# A minibinder on a plasmid pRiA4b ORF-3 family protein

The starting design is a helical, 76-residue minibinder that lays its first helix across the target, a plasmid pRiA4b ORF-3 family protein. All structures and outcomes here come from computation, not from measurement.

Target sequence: MDNPDKFRKIARARETPPEVAKMITEMLDLVDIMPKRPKSKNVPTENKERNFATYEIRTKLRGFRPSIWRRFIISGNSSVETLERAILYMFNVDWDHMYDLYNPETDVRYEHQRNIDAMSEWDPRDSVNSEEAKVSAFNVGDKLLLSYDYGDGWEFEVNIKKIDTTKEPPKYPHIISGKGLGIIDDIGGVWSLEDYYNTPEDEMDPELLDWTGGEKIDLDEFDKDELNEDLKHL

Starting binder: SEKEELKKLIKILVFLFRNGDMKKFRLIADWMKRNVDVIVEEEKREKVKEILDKLSDEKKKPSIEDIEELKDVLFN

Predicted complex (target, then binder):
């Protein structure tokens, strides 16, 4: 017979700090009663009238000063996965961690099927496969949130500013303007990035300098032409 | 069964990971590590402790692959 209280009993043992024991008990209670969330129902994954439209999008790294941002265009026919990967690339990311795009107006989350497959039995969060949805599903004025690396908690505001159906859309995502380099992956999040930015190179932890290639990375650098060339190959 | 109780702990870790609650995630992982001799069968304890040590280390970033490895060791 199962002992449904075994781990609660272990958590209440004297060697467990009281705040940890409380947390374990609360989380076990949650798991015991948490119903599996229903899958998203009839959420449209495209709007065919806008598949061949040009979307102008503004993105910004949340919580960092000075502002790091991009203004770019992308085809309405592009997958949401392509949108996510392009934004992350524009912000100096090599896709080493999980990410998702969230639309708070519709309560719809878009992520790669490998994330969904890896977690569906353990976290029944309802998500749309980002490879099966198109940018054309989004409307002017939509304010989306792209989350990257749940450990570091990077967040990017993704705002749909304009949809132009009168001209042929770009073949690849294309940056019109921007500012700043992006993030330093694995540095520990925006607070760590801000500290890094504001620390003179001669005052930096030598281990951190070695980890970033032996010299301080210039977070003010923005090479639009190089980024646009690279975007042709995503 | 012990197997079913371990599945609850894995669900907790996945839930905290997906929500970005790394402080709680590391605390749960550390608690599991400190109690591995009670919650994990003897032949799996060394490997499970190794994985949990990584998951609870504030100097290291957990990944979904680490959680998948833990799941494979526990339930294979």
């Amino acid at each position: 017979m199962d002992n449904p209280d075994k781990f609660r009993k272990i958590a209440r043992a004297r060697e467990t700090p009281p705040e940890v024991a409380k947390m374990i008990t609360e989380m076990l209670d949650l798991v015991d009663i948490m119903p599996k969330r229903p899958k998203s129902k009839n959420v449209p994954t495209e709007n065919k009238e806008r598949n061949f439209a040009t979307y102008e999008i503004r993105t910004k790294l949340r919580g960092f000063r000075p502002s790091i941002w991009r203004r770019f265009i992308i085809s309405g026919n592009s997958s949401v996965e392509t949108l996510e990967r392009a934004i992350l690339y524009m912000f100096n990311v090599d896709w080493d961690h999980m990410y998702d795009l969230y639309n708070p107006e519709t309560d719809v989350r878009y992520e790669h099927q490998r994330n969904i497959d890896a977690m569906s039995e353990w976290d029944p969060r309802d998500s749309v496969n980002s490879e099966e949805a198109k940018v054309s599903a989004f409307n002017v004025g939509d304010k989306l949130l792209l989350s990257y690396d749940y450990g570091d908690g990077w967040e990017f505001e993704v705002n749909i500013k304009k949809i132009d159906t009168t001209k042929e859309p770009p073949k690849y995502p294309h940056i019109i303007s921007g500012k700043g380099l992006g993030i330093i992956d694995d540095i520990g999040g925006v607070w760590s990035l801000e500290d890094y930015y504001n620390t003179p190179e001669d005052e930096m932890d030598p281990e951190l300098l070695d980890w970033t290639g032996g010299e301080k990375i210039d977070l003010d650098e923005f090479d639009k032409d190089e980024l646009n060339e690279d975007l042709k190959h995503l | 069964s012990e197997k079913e109780e371990l599945k609850k702990l894995i669900k907790i870790l996945v839930f905290l990971f997906r929500n970005g609650d790394m402080k709680k995630f590391r605390l749960i992982a550390d608690w599991m590590k400190r109690n591995v001799d009670v919650i994990v069968e003897e032949e799996k304890r060394e490997k499970v402790k190794e994985i949990l040590d990584k998951l609870s280390d504030e100097k290291k970033k957990p990944s979904i692959e680490d959680i998948e490895e833990l799941k494979d060791v526990l339930f294979n």

The binder's first helix runs from target Phe7, past Met27 and Val31, to Trp122 and a charged patch around Asp123. Its second helix sets Trp31 among nonpolar target residues, a loop offers Lys61 to a group of target aspartates, and its fourth helix meets target Met119 and Trp122.

Each step makes swaps in the incumbent, the best design so far. Swaps always name binder residues.

## The target's N-terminal helix and aspartate cluster

Step 1 is E5W/K61R. Binder Glu5 rests on target Pro4 and Phe7, while binder Lys61 forms salt bridges with target Asp149, Asp152 and Asp186. The variant is predicted to hold the target less well than the starting design.

Binder Arg61 lacks the bridge to target Asp152, and binder Trp5 turns to target Lys6 and Lys9. Binder Leu6 and Leu9 also leave target Phe7, so lost packing and lost charge pairing may both contribute.

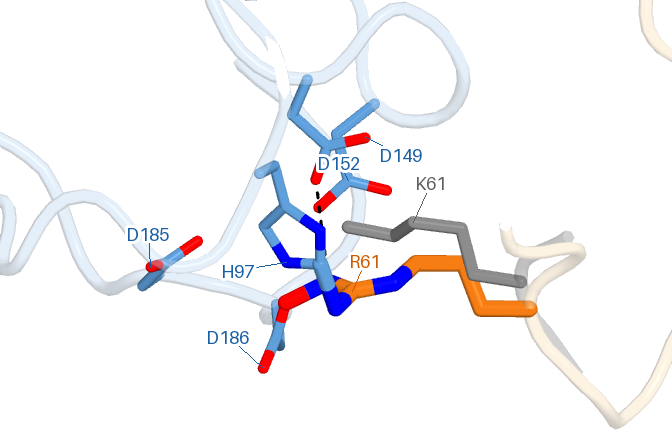
Binder swap K61R (old side chain gray, new orange) beside target His97, Asp149, Asp152 and Asp186 (blue). These views use one predicted model apiece and draw its polar contacts as dashes; the discussion ignores those that don't recur across predictions.

## Around target Met119 and Trp122

Step 2 is V14M/K71W. Binder Val14, in the first helix, touches target Met119, and binder Lys71, in the fourth, touches target Trp122. Set against the incumbent, the prediction is worse.

Both new side chains reach target Trp122, but binder Phe15 loses target Met27. The added bulk may unsettle neighboring packing.

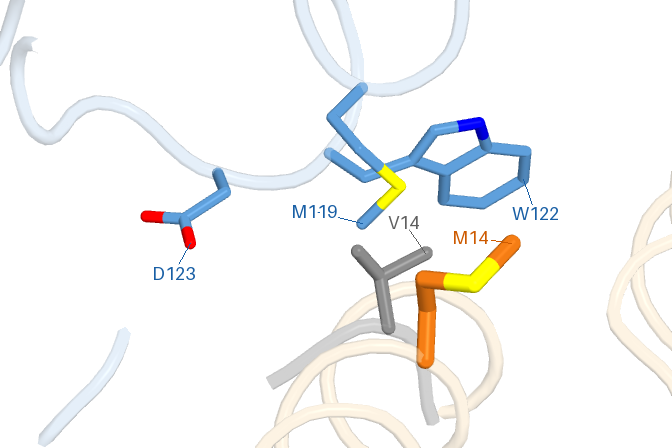
Binder swap V14M with target Met119, Trp122 and Asp123.

Step 3 is E2D/K11M/I64F. Binder Glu2 pairs with target Lys6, binder Lys11 lies against target Val31 and Trp122, and binder Ile64 meets target Met98, Ala118 and Met119. Modelled binding moves upward, and all three swaps are kept.

Binder Asp2 preserves the salt bridge, Met11 additionally reaches target Pro124, and binder Phe64 covers the same partners as before. An uncharged chain and a broad ring plausibly suit these nonpolar surfaces, though no single swap can be credited.

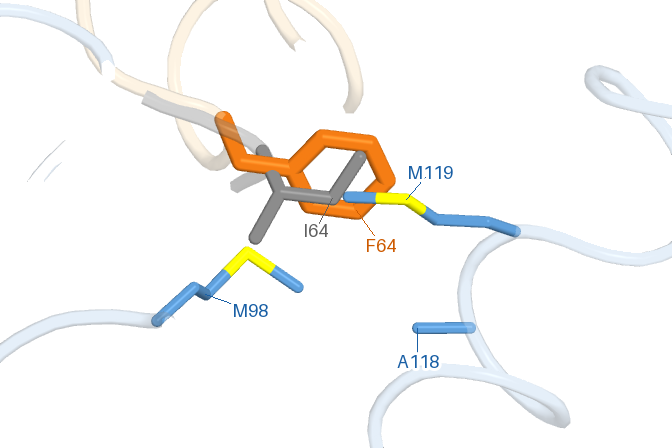
Binder swap I64F with target Met98, Ala118 and Met119.

## Along the binder's first helix and its flanks

Step 4 is E5H/V38D. Binder Glu5 touches target Pro4 and Phe7, and binder Val38, in the second helix, touches target Ile10 and Arg14. The computed outcome, relative to the incumbent, is a loss.

Binder His5 keeps only target Phe7, and binder Asp38 only a backbone hydrogen bond to target Lys6. Thinner packing at both sites is a likely cause.

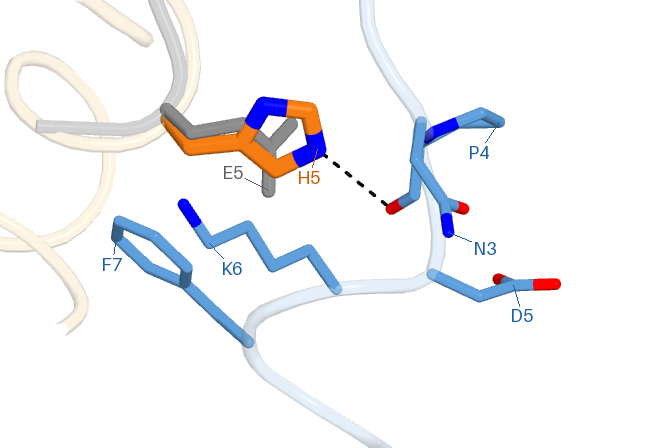
Binder swap E5H with target Asn3 through Phe7.

Step 5 is M11Y/R18H. Binder Met11 sits among target Val31, Trp122 and Pro124, and binder Arg18 bridges target Glu111 and Asp123. The pair is predicted to reduce affinity.

Binder Tyr11 hydrogen-bonds to the backbone of target Trp122, but binder Lys7 and Ile10 lose that tryptophan. Binder His18 trades salt bridges for hydrogen bonds, and a mostly neutral ring probably serves two carboxylates less well than arginine.

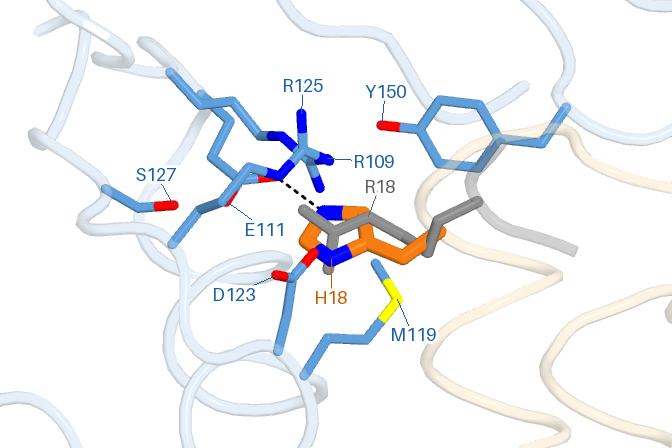
Binder swap R18H with target Arg109, Glu111, Met119, Asp123 and Tyr150.

Step 6 is L6F/E68M. Binder Leu6 leans on target Phe7, while binder Glu68, in the fourth helix, only grazes target Ala118 and Trp122. This variant is expected to stick better than the incumbent, and replaces it.

Binder Phe6 sets its ring against target Phe7, and binder Met68 settles onto target Trp122. Either swap, or both, may help by burying more aromatic surface.

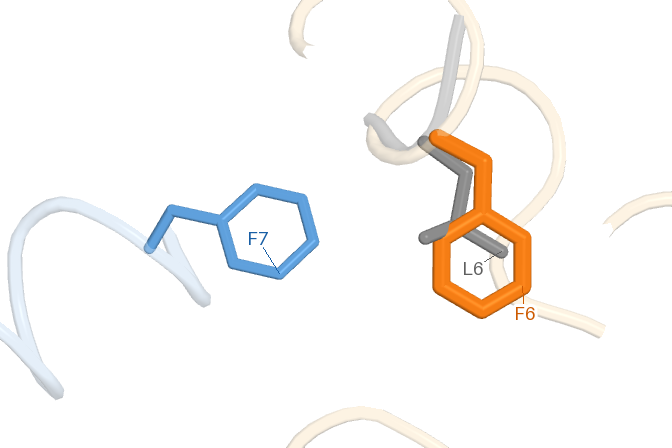
Binder swap L6F with target Phe7.

Step 7 is F15I/I28L. Binder Phe15 contacts target Met27, Leu30, Met34 and Arg125, and binder Ile28, in the second helix, contacts target Met23. Variant and incumbent come out about equal in the prediction, and the incumbent stays.

Binder Ile15 fits against target Met34 and Asp123, while binder Leu28 scarcely reaches the target. The swaps may each be neutral, or their effects may cancel.

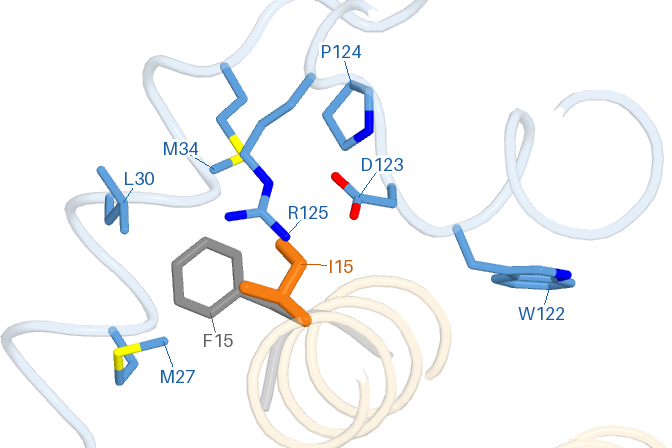
Binder swap F15I with target Met27, Leu30, Met34, Asp123 and Arg125.

Step 8 is K7W/I10R. Binder Lys7 and Ile10 both press against target Trp122. According to the model, binding moves sharply downward.

Binder Trp7 finds no lasting partner, and binder Arg10 merely brushes target Ala118. Binder Met11 also loses target Val31 and Pro124. The swaps seem to dismantle the packing around the target's tryptophan, where a charge would be a poor substitute for isoleucine.

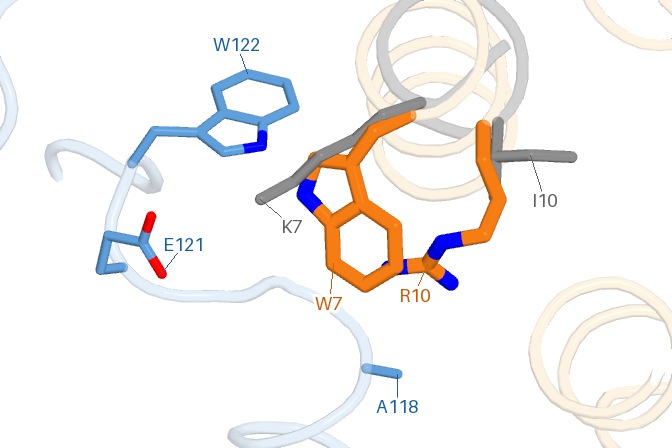
Binder swaps K7W/I10R with target Ala118, Glu121 and Trp122.

Step 9 is E5M/R18V. Binder Glu5 lies on target Pro4 and Phe7, and binder Arg18 pairs with target Glu111 and Asp123. Against the incumbent, the predicted outcome is a large loss.

Binder Met5 touches target Asn3 and Phe7. Binder Val18 still meets target Met119 and Tyr150 but cannot form salt bridges. Together with step 5, this suggests that the arginine's charge matters, though neither step changes it alone.

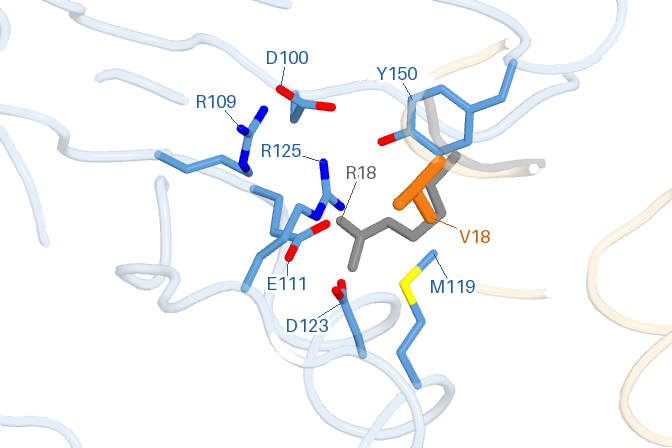
Binder swap R18V with target Glu111, Met119, Asp123, Arg125 and Tyr150.

## Polar residues at the rim

Step 10 is K8W/K24I. Binder Lys8 crosses target Leu28 and Val31 to pair with Asp32, despite the nearby positive charge of target Arg8. Binder Lys24 rests on target Met23. The model treats the change as affinity-reducing.

Binder Trp8 gains target Phe7 and Met27 but forfeits the salt bridge, and binder Ile24 moves to target Glu19. Binder Asp2 and Phe6 lose their partners, so the new ring may displace more than it adds.

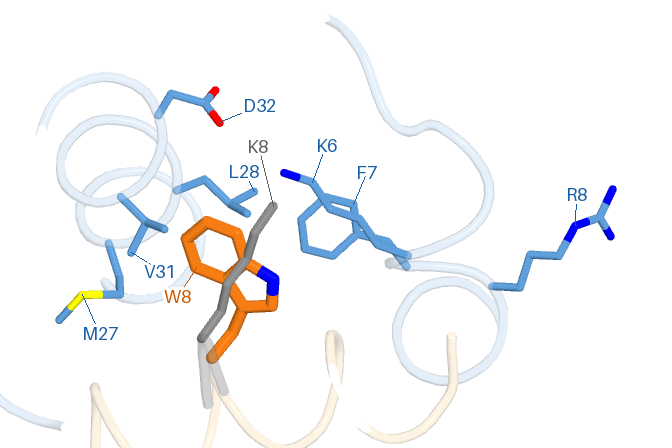
Binder swap K8W with target Phe7, Met27, Leu28, Val31 and Asp32.

Step 11 is D2K/E5F/D37Y. Binder Asp2 and Asp37 pair with target Lys6 and Arg14, respectively, and binder Glu5 touches target Pro4 and Phe7. The variant is predicted to bind more weakly than the incumbent.

Binder Lys2 and Tyr37 make no stable contact, and binder Phe5 touches target Phe7 while binder Phe6 loses it. Removing acids beside this basic target helix probably costs electrostatic attraction.

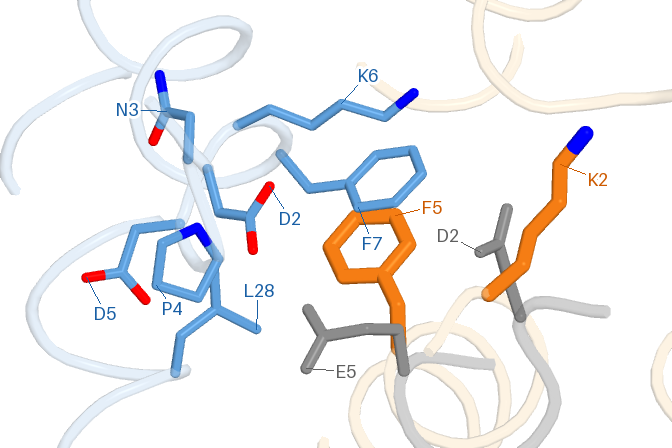
Binder swaps D2K/E5F with target Asp2 through Phe7, and Leu28.

Step 12 is N19D/V38E. Binder Asn19, at the end of the first helix, hydrogen-bonds to target Arg125, and binder Val38 touches target Ile10. The computed comparison is about even, so neither swap is kept.

Binder Asp19 forms salt bridges with target Arg109 and Arg125, and binder Glu38 retains valine's contacts. However, binder Trp31 loses target Thr16 and binder Phe15 loses target Met27, perhaps offsetting the new bridges.

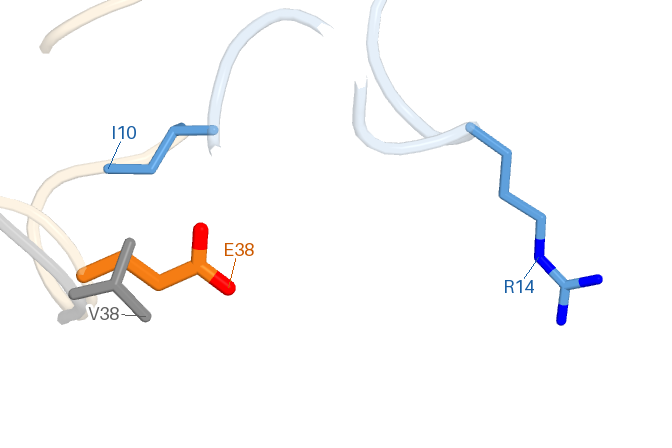
Binder swap V38E with target Ile10 and Arg14.

Step 13 is K8I/M68L. Binder Lys8 bridges to target Asp32, and binder Met68 lies on target Trp122. Modelled binding falls relative to the incumbent.

Binder Ile8 touches target Met27 and Leu28 without the bridge, and binder Leu68 hardly reaches the tryptophan. The pose shifts, and binder Phe6 and Leu9 leave target Phe7. As in step 10, losing the lysine may loosen the start of the helix.

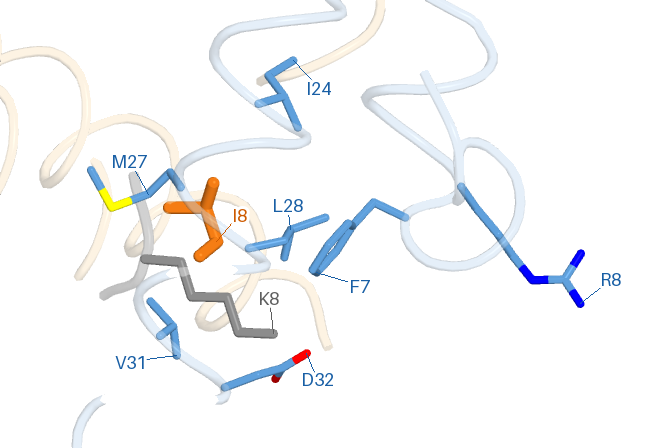
Binder swap K8I with target Phe7, Met27, Leu28, Val31 and Asp32.

## Around target Arg125 and Tyr150

Step 14 is F15I/N19D. Binder Phe15 spans target Met27, Leu30, Met34 and Arg125, and binder Asn19 hydrogen-bonds to that same arginine. The combination is predicted to enhance affinity and becomes the incumbent.

Binder Ile15 meets target Met34 and Asp123, and binder Asp19 bridges target Arg109 and Arg125, with no losses elsewhere. Each swap appears earlier in a neutral pair. Their former companions may have masked a benefit, or the two may cooperate around target Arg125.

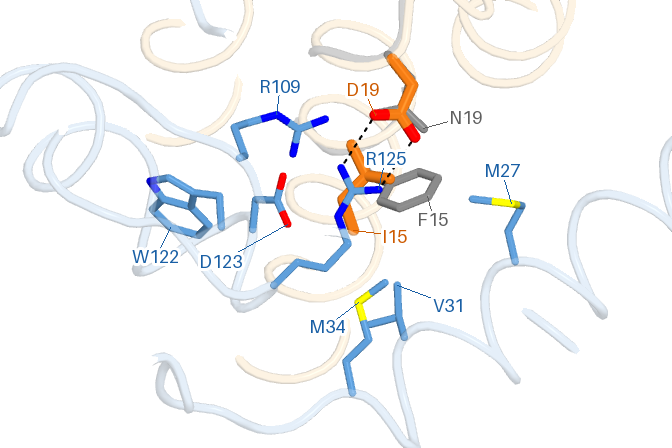
Binder swaps F15I/N19D with target Met34, Arg109, Asp123 and Arg125.

Step 15 is F17R/D19N. Binder Phe17 lies against target Tyr150 and Gly151, and binder Asp19 pairs with target Arg109 and Arg125. The predicted result, next to the incumbent, is a large loss.

Binder Arg17 keeps only target Tyr150, and binder Asn19 returns to a hydrogen bond with target Arg125. Lost aromatic packing, lost salt bridges and added positive charge near the target's arginines could all contribute.

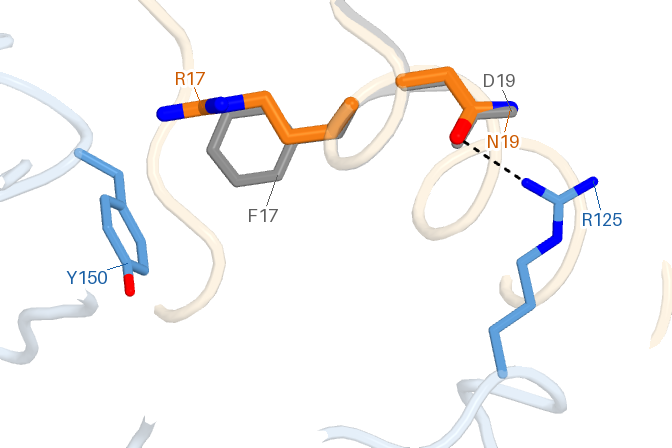
Binder swaps F17R/D19N with target Arg125 and Tyr150, the old binder overlaid on the new pose.

## The interface as a whole

The best design is that of step 14, carrying E2D/L6F/K11M/F15I/N19D/I64F/E68M. It is predicted to bind far better than the starting design, with a confidently modelled interface.

Final binder: SDKEEFKKLIMILVILFRDGDMKKFRLIADWMKRNVDVIVEEEKREKVKEILDKLSDEKKKPSFEDIMELKDVLFN

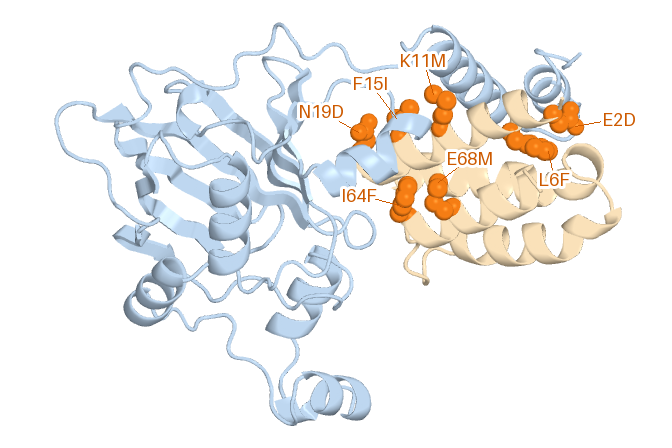
The final complex, with the target pale blue, the binder pale orange and side chains that differ from the start as orange spheres.

The predictions favor nonpolar cover for the target's aromatic residues: binder Phe6, Leu9 and Trp31 on target Phe7, binder Ile10, Met11 and Met68 on target Trp122, and binder Phe17 on target Tyr150. Binder Ile15 and Phe64 add packing against target methionines.

They also favor complementary charges around this core. Acids at binder positions 2 and 19 face target Lys6 and the Arg109/Arg125 pair. Bases at binder positions 8, 18 and 61 face target Asp32, the Glu111/Asp123 pair and the aspartate cluster.

They disfavor trading those salt bridges for hydrophobic bulk, or placing arginine at binder packing positions 10 and 17. Every variant that adds a tryptophan or replaces binder Glu5 also fares worse. Because the swaps always come in groups, these preferences for individual positions remain inferences.